# A minibinder against a core-binding domain

The starting design is a 63-residue minibinder with no well-defined position on its target, the core-binding (CB) domain-containing protein of Arthrobacter sp. U41. Every structure and outcome here is a computer prediction, untested by experiment.

The target sequence, possibly one domain of the protein: MGQTKSVRAGTYIDPKSAAGMTVAALYELWIDRIKSVGASGRRAATPKTIQGYEWLYARLIKPYWQDYPLSTVTYAGVARWTQNMKGVAGSTASSDTRARASKQLSRMLDHAVGLKVLGVNPAKDSAGGT

The starting binder: MKRKPPTPEQIKKLRPHLLFEDFEYEIFAGDPDPPFDTTTPEGRRLRRLFKEGASLDEIIAEL

Backbone model:
Amino acid sequence: MGQTKSVRAGTYIDPKSAAGMTVAALYELWIDRIKSVGASGRRAATPKTIQGYEWLYARLIKPYWQDYPLSTVTYAGVARWTQNMKGVAGSTASSDTRARASKQLSRMLDHAVGLKVLGVNPAKDSAGGT
Amino acid sequence: MKRKPPTPEQIKKLRPHLLFEDFEYEIFAGDPDPPFDTTTPEGRRLRRLFKEGASLDEIIAEL
């Protein structure tokens, strides 16, 4: 073994399963949950709500974040993206649209914390991100 | 990207057929595929007309 890894005999955690997950991969897990049990886990979201999440992802989150590993998502990065967010056509999104997209990203990251793929949600408050 | 920004009156008429009630007119002016509610026949029809280049007045007339 030429490099130090956290691998030892009898204990192995696949760091690619946790550290390599991209925002795009997280979105697919999250939107599937939304379709089945909803954001709160109580009931499936309505078709209109699902379409709204799909639109916000495709137009505002995916173009910027899709290939980012979750470990590279930082509070400062989310704040900068939220301030400068543009749609597919290059128009600057409104403050309300930017807030909706930022909130959706945060909800996806909360789901990643629940899946134990991420330790803390980096989009929450200035003390919360890694 | 030739559309004029919608008037407040046009936005008011379109807003029930959008995914978000706080939709921005700048997105309409610059976005080739705004967030029409495609879970309804009305929203699907309006989205199609928009993508085909119909004016906002023509789109509203289909309501």
């Amino acid at each position: 073994m030429g490099q130090t890894k956290s691998v030892r005999a009898g204990t192995y955690i696949d760091p690619k399963s946790a550290a390599g997950m991209t925002v795009a991969a997280l979105y697919e897990l999250w939107i599937d949950r939304i379709k089945s049990v909803g954001a709160s886990g109580r009931r499936a979201a309505t078709p209109k709500t699902i379409q709204g999440y799909e639109w916000l992802y495709a137009r505002l989150i995916k173009p910027y974040w899709q290939d980012y590993p979750l470990s590279t998502v930082t509070y400062a990065g989310v704040a900068r993206w939220t301030q400068n967010m543009k749609g597919v056509a290059g128009s600057t999104a409104s403050s309300d649209t930017r807030a909706r997209a930022s909130k959706q990203l945060s909800r996806m990251l909360d789901h990643a914390v629940g899946l134990k793929v991420l330790g803390v949600n980096p989009a929450k408050d200035s003390a919360g991100g890694t | 990207m030739k559309r004029k920004p919608p008037t407040p009156e046009q936005i008011k008429k379109l807003r029930p057929h959008l995914l978000f009630e706080d939709f921005e007119y700048e997105i309409f002016a610059g976005d080739p595929d705004p967030p029409f509610d495609t879970t309804t026949p009305e929203g699907r029809r309006l989205r199609r007309l928009f993508k085909e280049g119909a004016s906002l007045d023509e789109i509203i007339a289909e309501l």

Each round mutates the template, meaning the best design so far, and is compared with it. Mutations are always in the binder, and target residues are marked as such.

## The binder's acidic stretch

Tighter or looser binding after E26K+D31S? Looser, by prediction. The mutations reverse a charge in the binder's helix 2 and remove one from the following loop. Neither design has a reliable placement, so contacts cannot explain the difference. The starting design remains the template.

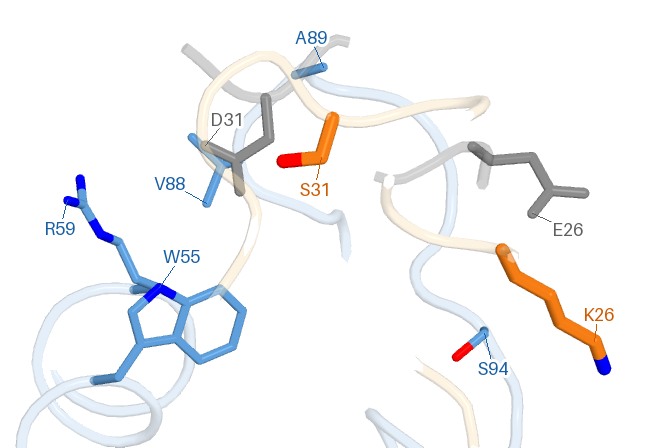
E26K+D31S, with old side chains in gray, new ones in orange, and target W55, R59, V88, A89 and S94 in blue. Each close-up shows one of several predicted models, with close polar atoms joined by dashes; the text counts only contacts that most of the models share.

Does D22I make a better or a worse binder? A worse one is predicted, and the mutation is dropped. A small, acidic loop residue becomes branched and hydrophobic, but again there is no dependable interface in which to find a cause.

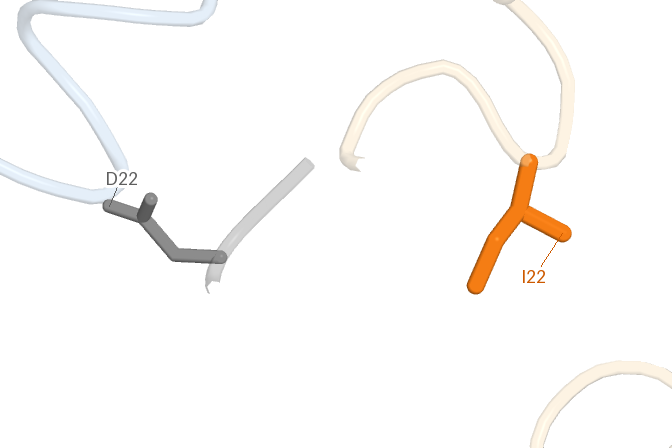
D22I, with the old binder laid onto the new pose and no target residue near enough to draw.

With E24D in place, would the binder hold the target more firmly? Yes, far more firmly in the prediction. The binder now takes a definite position, with its loop residue D24 resting against target S94 and hydrogen bonding to both that serine's backbone and its side chain.

Aspartate keeps the charge of glutamate but is one methylene shorter. Its carboxylate probably sits at a better distance from this target loop, with less flexibility to lose on binding. E24D enters the template.

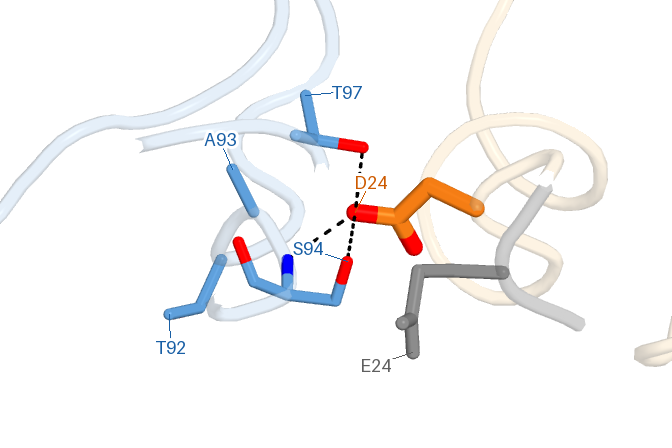
E24D beside target T92, A93, S94 and T97.

## The loops on either side of helix 2

Would D37W+T38Q strengthen the binder's grip? No, the predicted grip is far weaker. In the template, D37 forms a salt bridge with target K48, and T38 hydrogen bonds to target Q51 through both backbone and side chain. The variant has no settled placement.

Tryptophan cannot supply the negative charge, and glutamine carries its polar group farther out than threonine. Either change could be responsible, and neither is kept.

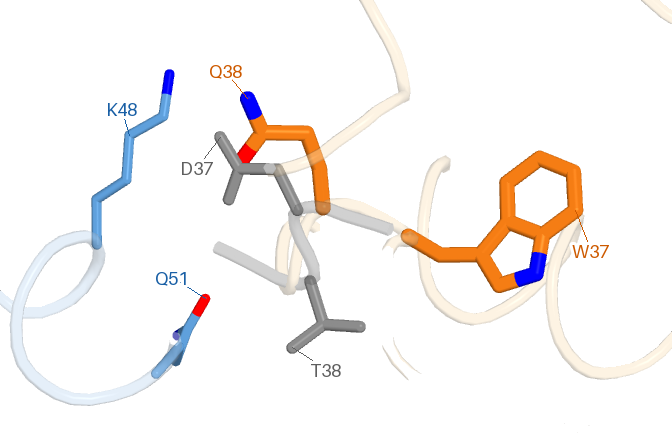
D37W+T38Q beside target K48 and Q51.

Is P32R positive, negative or null for predicted affinity? Negative, most likely. Binder P32 only grazes target R59 and V88, and the arginine finds no lasting partner, although binder D33 gains a salt bridge with target R59. Proline may matter here because it restricts the shape of the loop. The template keeps P32.

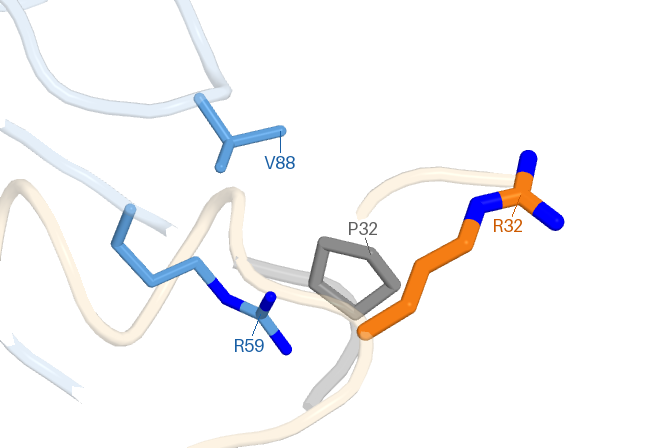
P32R beside target R59 and V88.

Is the L18F+E26I variant better than the template, worse or the same? Worse, as computed, so it is set aside. Binder position 18 brushes target K48 with either side chain, while position 26 loses its faint contact with target S91. Binder D24 also loses its hydrogen bond to the backbone of target S94. That indirect loss may be the cost, though it cannot be assigned to either mutation alone.

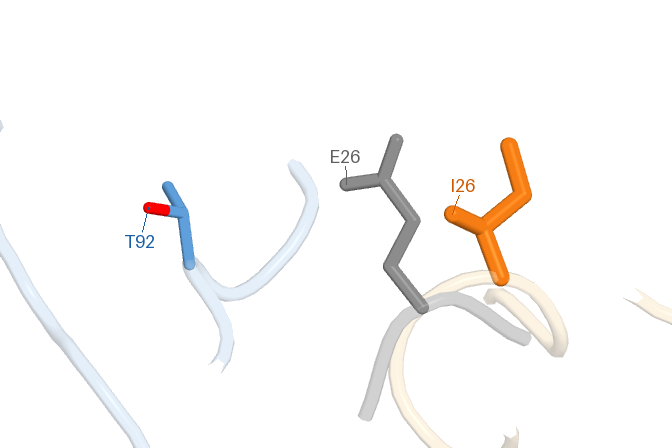
E26I beside target T92.

Tighter or looser binding after L19M+F20Y? Looser is the prediction. Binder L19 lies against target Q51 and G52, whereas methionine meets target Q51 and W55. Binder F20 covers target G52, W55, L56 and R100; tyrosine gives up the W55 contact and hydrogen bonds to the G52 backbone. Binder D37 also gains a hydrogen bond to target Q51.

A glycine leaves an open spot on a helix, and the original nonpolar pair may fit over it more closely. The added hydrogen bonds evidently do not compensate, and the template stands.

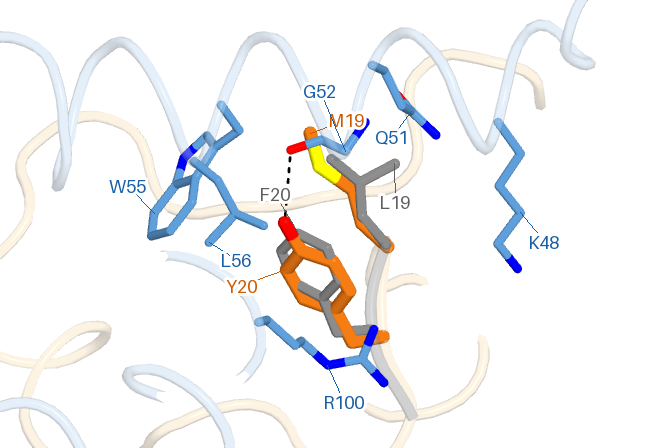
L19M+F20Y among target K48, Q51, G52, W55, L56 and R100.

Does L19Y make a better or a worse binder? A far worse one, by prediction. Leucine's fit against target Q51 and G52 gives way to a complex with no reliable arrangement. A rigid phenol ring is plausibly too large for a site so close to the target helix. L19 stays.

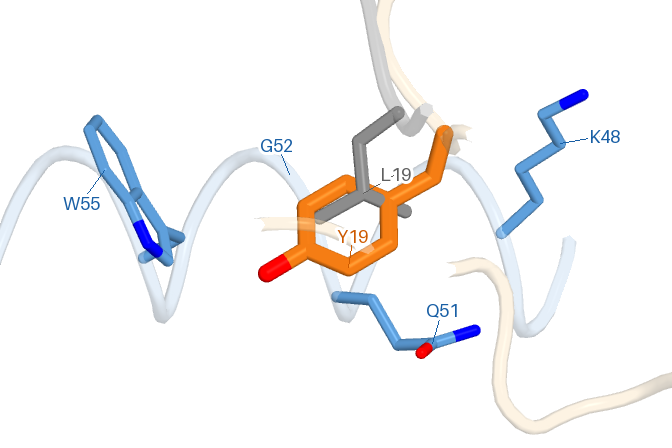
L19Y beside target K48, Q51, G52 and W55.

If the template carried D31N, would it hold on more firmly? No, it is expected to hold far less firmly. Binder D31 forms a salt bridge with target R59, and with asparagine the binder can no longer be placed with confidence. The two side chains are nearly the same size, which points to the lost charge as the cause. The mutation is discarded.

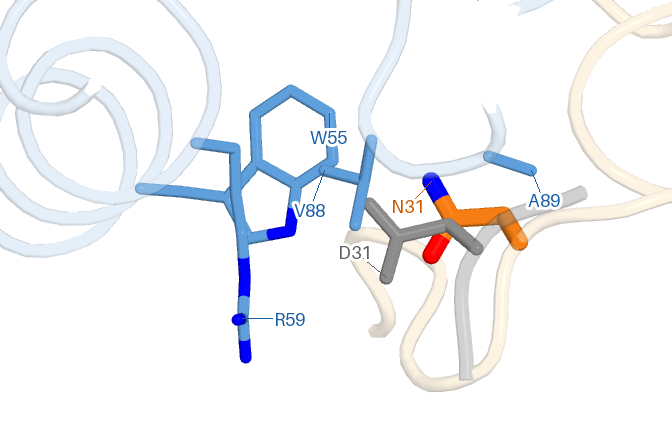
D31N beside target W55, R59, V88 and A89.

Would D22S+P35N strengthen the grip? No, it weakens the modelled grip. Binder D22 sits against the like-charged target D96 but also forms a salt bridge with target R100. Serine removes both the possible repulsion and the bridge, and only skims target S94 and D96. Binder position 35 rests on target W55 before and after.

Elsewhere, binder L19 gains contact with target W55, and binder I27 loses target A93. The bridge may be worth more than the repulsion costs, but the loss of a loop-stiffening proline clouds that reading. Neither mutation carries forward.

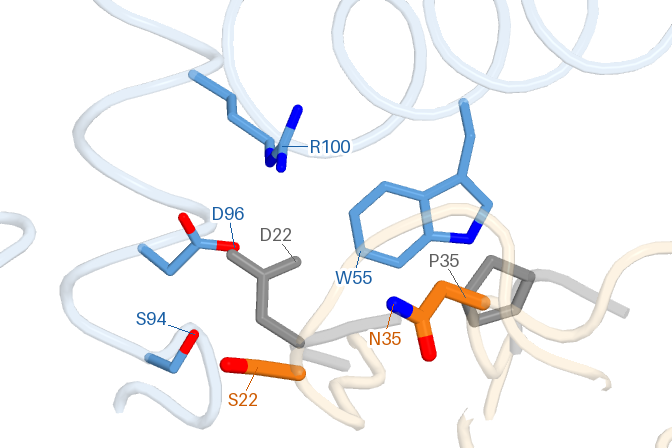
D22S+P35N with target W55, S94, D96 and R100.

## Around target S94, R59 and R100

Is D24Y positive, negative or null for predicted affinity? Most likely negative. Tyrosine loses the hydrogen bonds to target S94 and finds no stable contact of its own. The binder shifts: its F23 meets target T97, its D31 meets target V88, and its D33 backbone hydrogen bonds to target R59, while its I27 leaves target A93. These new contacts seem a poor substitute for a compact polar anchor, and D24 stays.

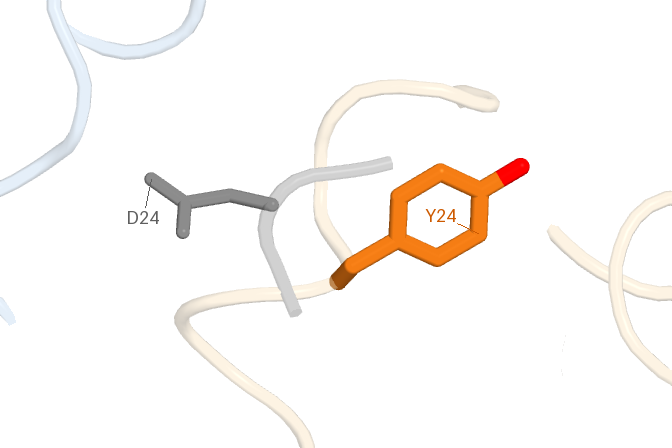
D24Y, with the old binder laid onto the new pose and no target residue close enough to show.

Is the D31W variant better than the template, worse or the same? Worse, as computed, and it is not kept. Tryptophan cannot form the salt bridge with target R59, and the binder's position again becomes uncertain. Both neutral replacements for D31 thus suggest a need for charge, though the contacts do not explain why tryptophan costs less than asparagine.

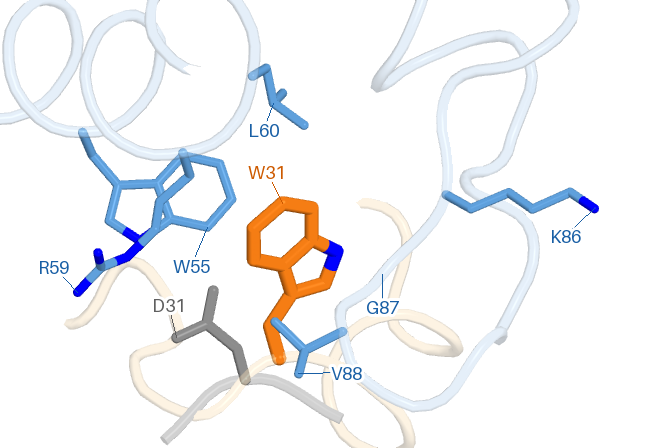
D31W among target W55, R59, L60, K86, G87 and V88.

Tighter or looser binding after D24N? Looser, in the model. Asparagine still lies against target S94 but loses the hydrogen bonds, while the backbone of binder L18 gains one to target K48. Position 24 appears to need both short reach and negative charge: glutamate has only the charge, asparagine only the size, and tyrosine neither. The template keeps aspartate.

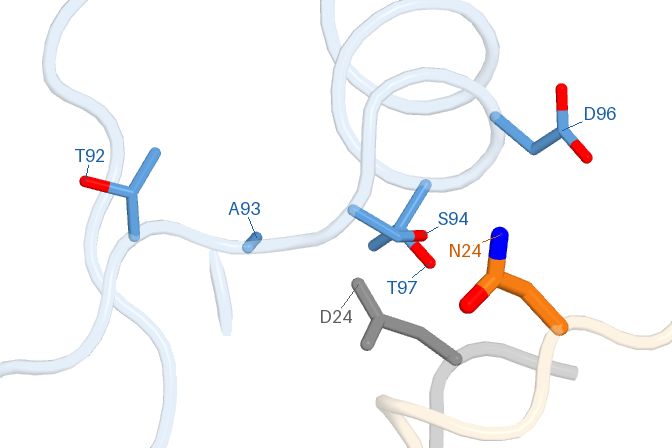
D24N beside target T92, A93, S94, D96 and T97.

Does E21P make a better or a worse binder? A better one is predicted. Binder E21 has no persistent contact, and proline touches target R100 only lightly. So small a contact hardly explains the gain. Proline may instead steady the loop between binder F20 and D22, which both engage that arginine. E21P joins E24D in the template.

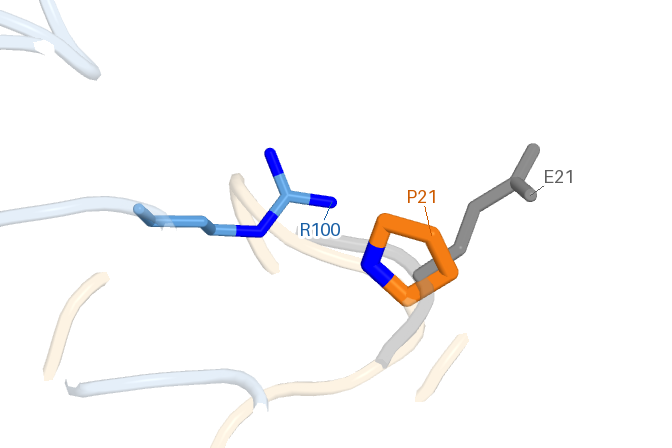
E21P beside target R100.

## Helix 2 and its flanks

With I27V in place, would the binder hold the target more firmly? No, less firmly by prediction. From helix 2, binder I27 presses against target S91 and A93. Valine, one carbon smaller, keeps only A93, although binder K2 gains contact with target A89. The longer branch probably fills the space beside this target loop better, and I27 is retained.

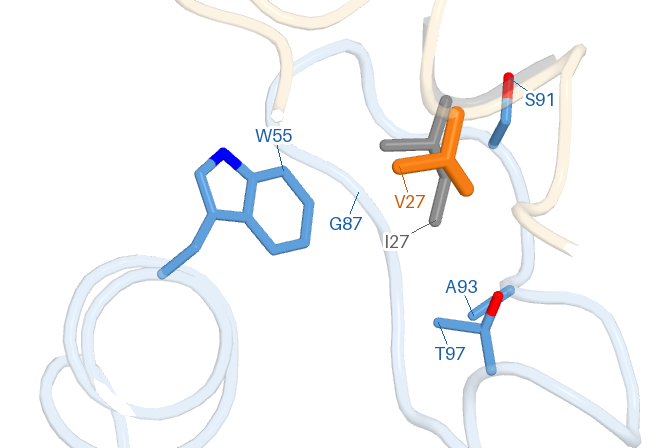
I27V among target W55, G87, S91, A93 and T97.

Would E26D strengthen the grip? No, the expected grip is weaker. In the current template, the backbone of E26 hydrogen bonds to target S91. With aspartate that bond disappears, leaving glancing contacts along target S91, T92, A93 and S94. Aspartate is less at home in a helix and may disturb the local backbone. The shortening that helps at position 24 does not transfer here, and E26 stays.

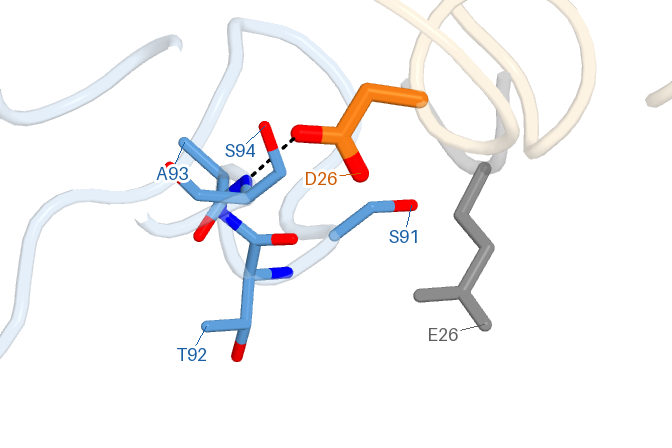
E26D beside target S91, T92, A93 and S94.

Is A29M+G30R positive, negative or null for predicted affinity? Strongly positive, most likely. Binder position 29 has no sustained target contact as either alanine or methionine. Binder G30 scarcely reaches target A89, whereas arginine lies against it and hydrogen bonds to target S91. Binder E26 also gains a side-chain hydrogen bond to target S91, and binder I27 and F28 settle onto target W55.

Arginine offers a long stalk for packing and a tip that donates hydrogen bonds, and replacing glycine may also firm up helix 2. The direct contacts point to R30, but this round does not separate the two mutations. Both enter the template.

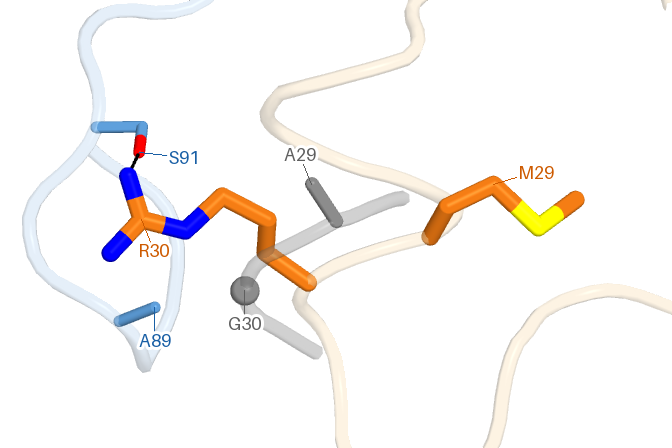
A29M+G30R beside target A89 and S91.

Is the P21K+D37F variant better than the template, worse or the same? Far worse, as computed. In the template, P21 now rests on target R100, and D37 pairs with target K48. The variant has no trustworthy placement.

Lysine frees the loop and brings a positive charge toward an arginine, while phenylalanine removes a salt bridge. The result echoes the D37W+T38Q round, though neither round changes D37 alone. The template is unchanged.

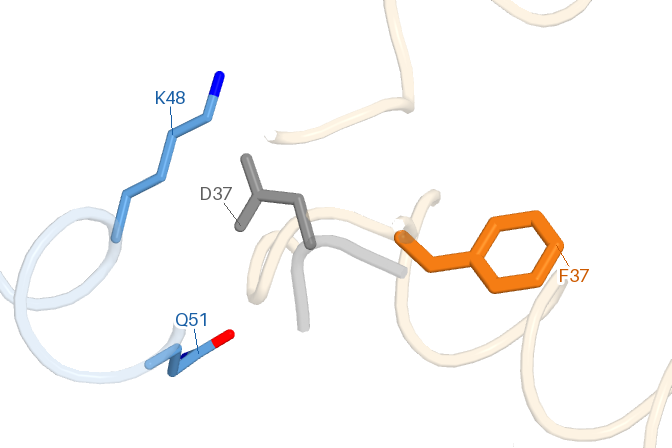
D37F beside target K48 and Q51, with the variant laid onto the earlier design's pose.

## The whole interface

The best design overall is E21P+E24D+A29M+G30R. It has a well-defined modelled interface and is predicted to bind far better than the starting design.

Its sequence: MKRKPPTPEQIKKLRPHLLFPDFDYEIFMRDPDPPFDTTTPEGRRLRRLFKEGASLDEIIAEL

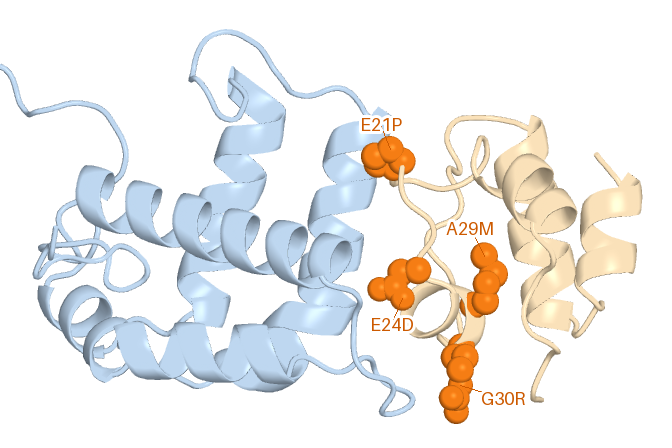
The final complex, with the target in pale blue, the binder in pale orange, and the side chains of E21P+E24D+A29M+G30R as orange spheres.

The predictions favor a nonpolar center around target G52, W55, L56 and L60, supplied by binder L19, F20, I27, F28 and P35. Fit appears to matter, since both a larger residue at 19 and a smaller one at 27 fare worse.

Around that center, they favor aspartates facing the target's basic residues: binder D22 with target R100, binder D31 with target R59, and binder D37 with target K48. The evidence for charge is cleanest at D31. They also favor a short carboxylate at binder position 24, hydrogen bonded to target S94 and T97, while binder E26 and R30 engage target S91 and binder T38 engages target Q51. Prolines at binder positions 21 and 32 are preferred, probably for loop shape.

The predictions disfavor neutralizing these aspartates, replacing them with bulky rings or shortening E26, and a new hydrogen bond or salt bridge elsewhere is no assurance that a disturbed fit has been repaid.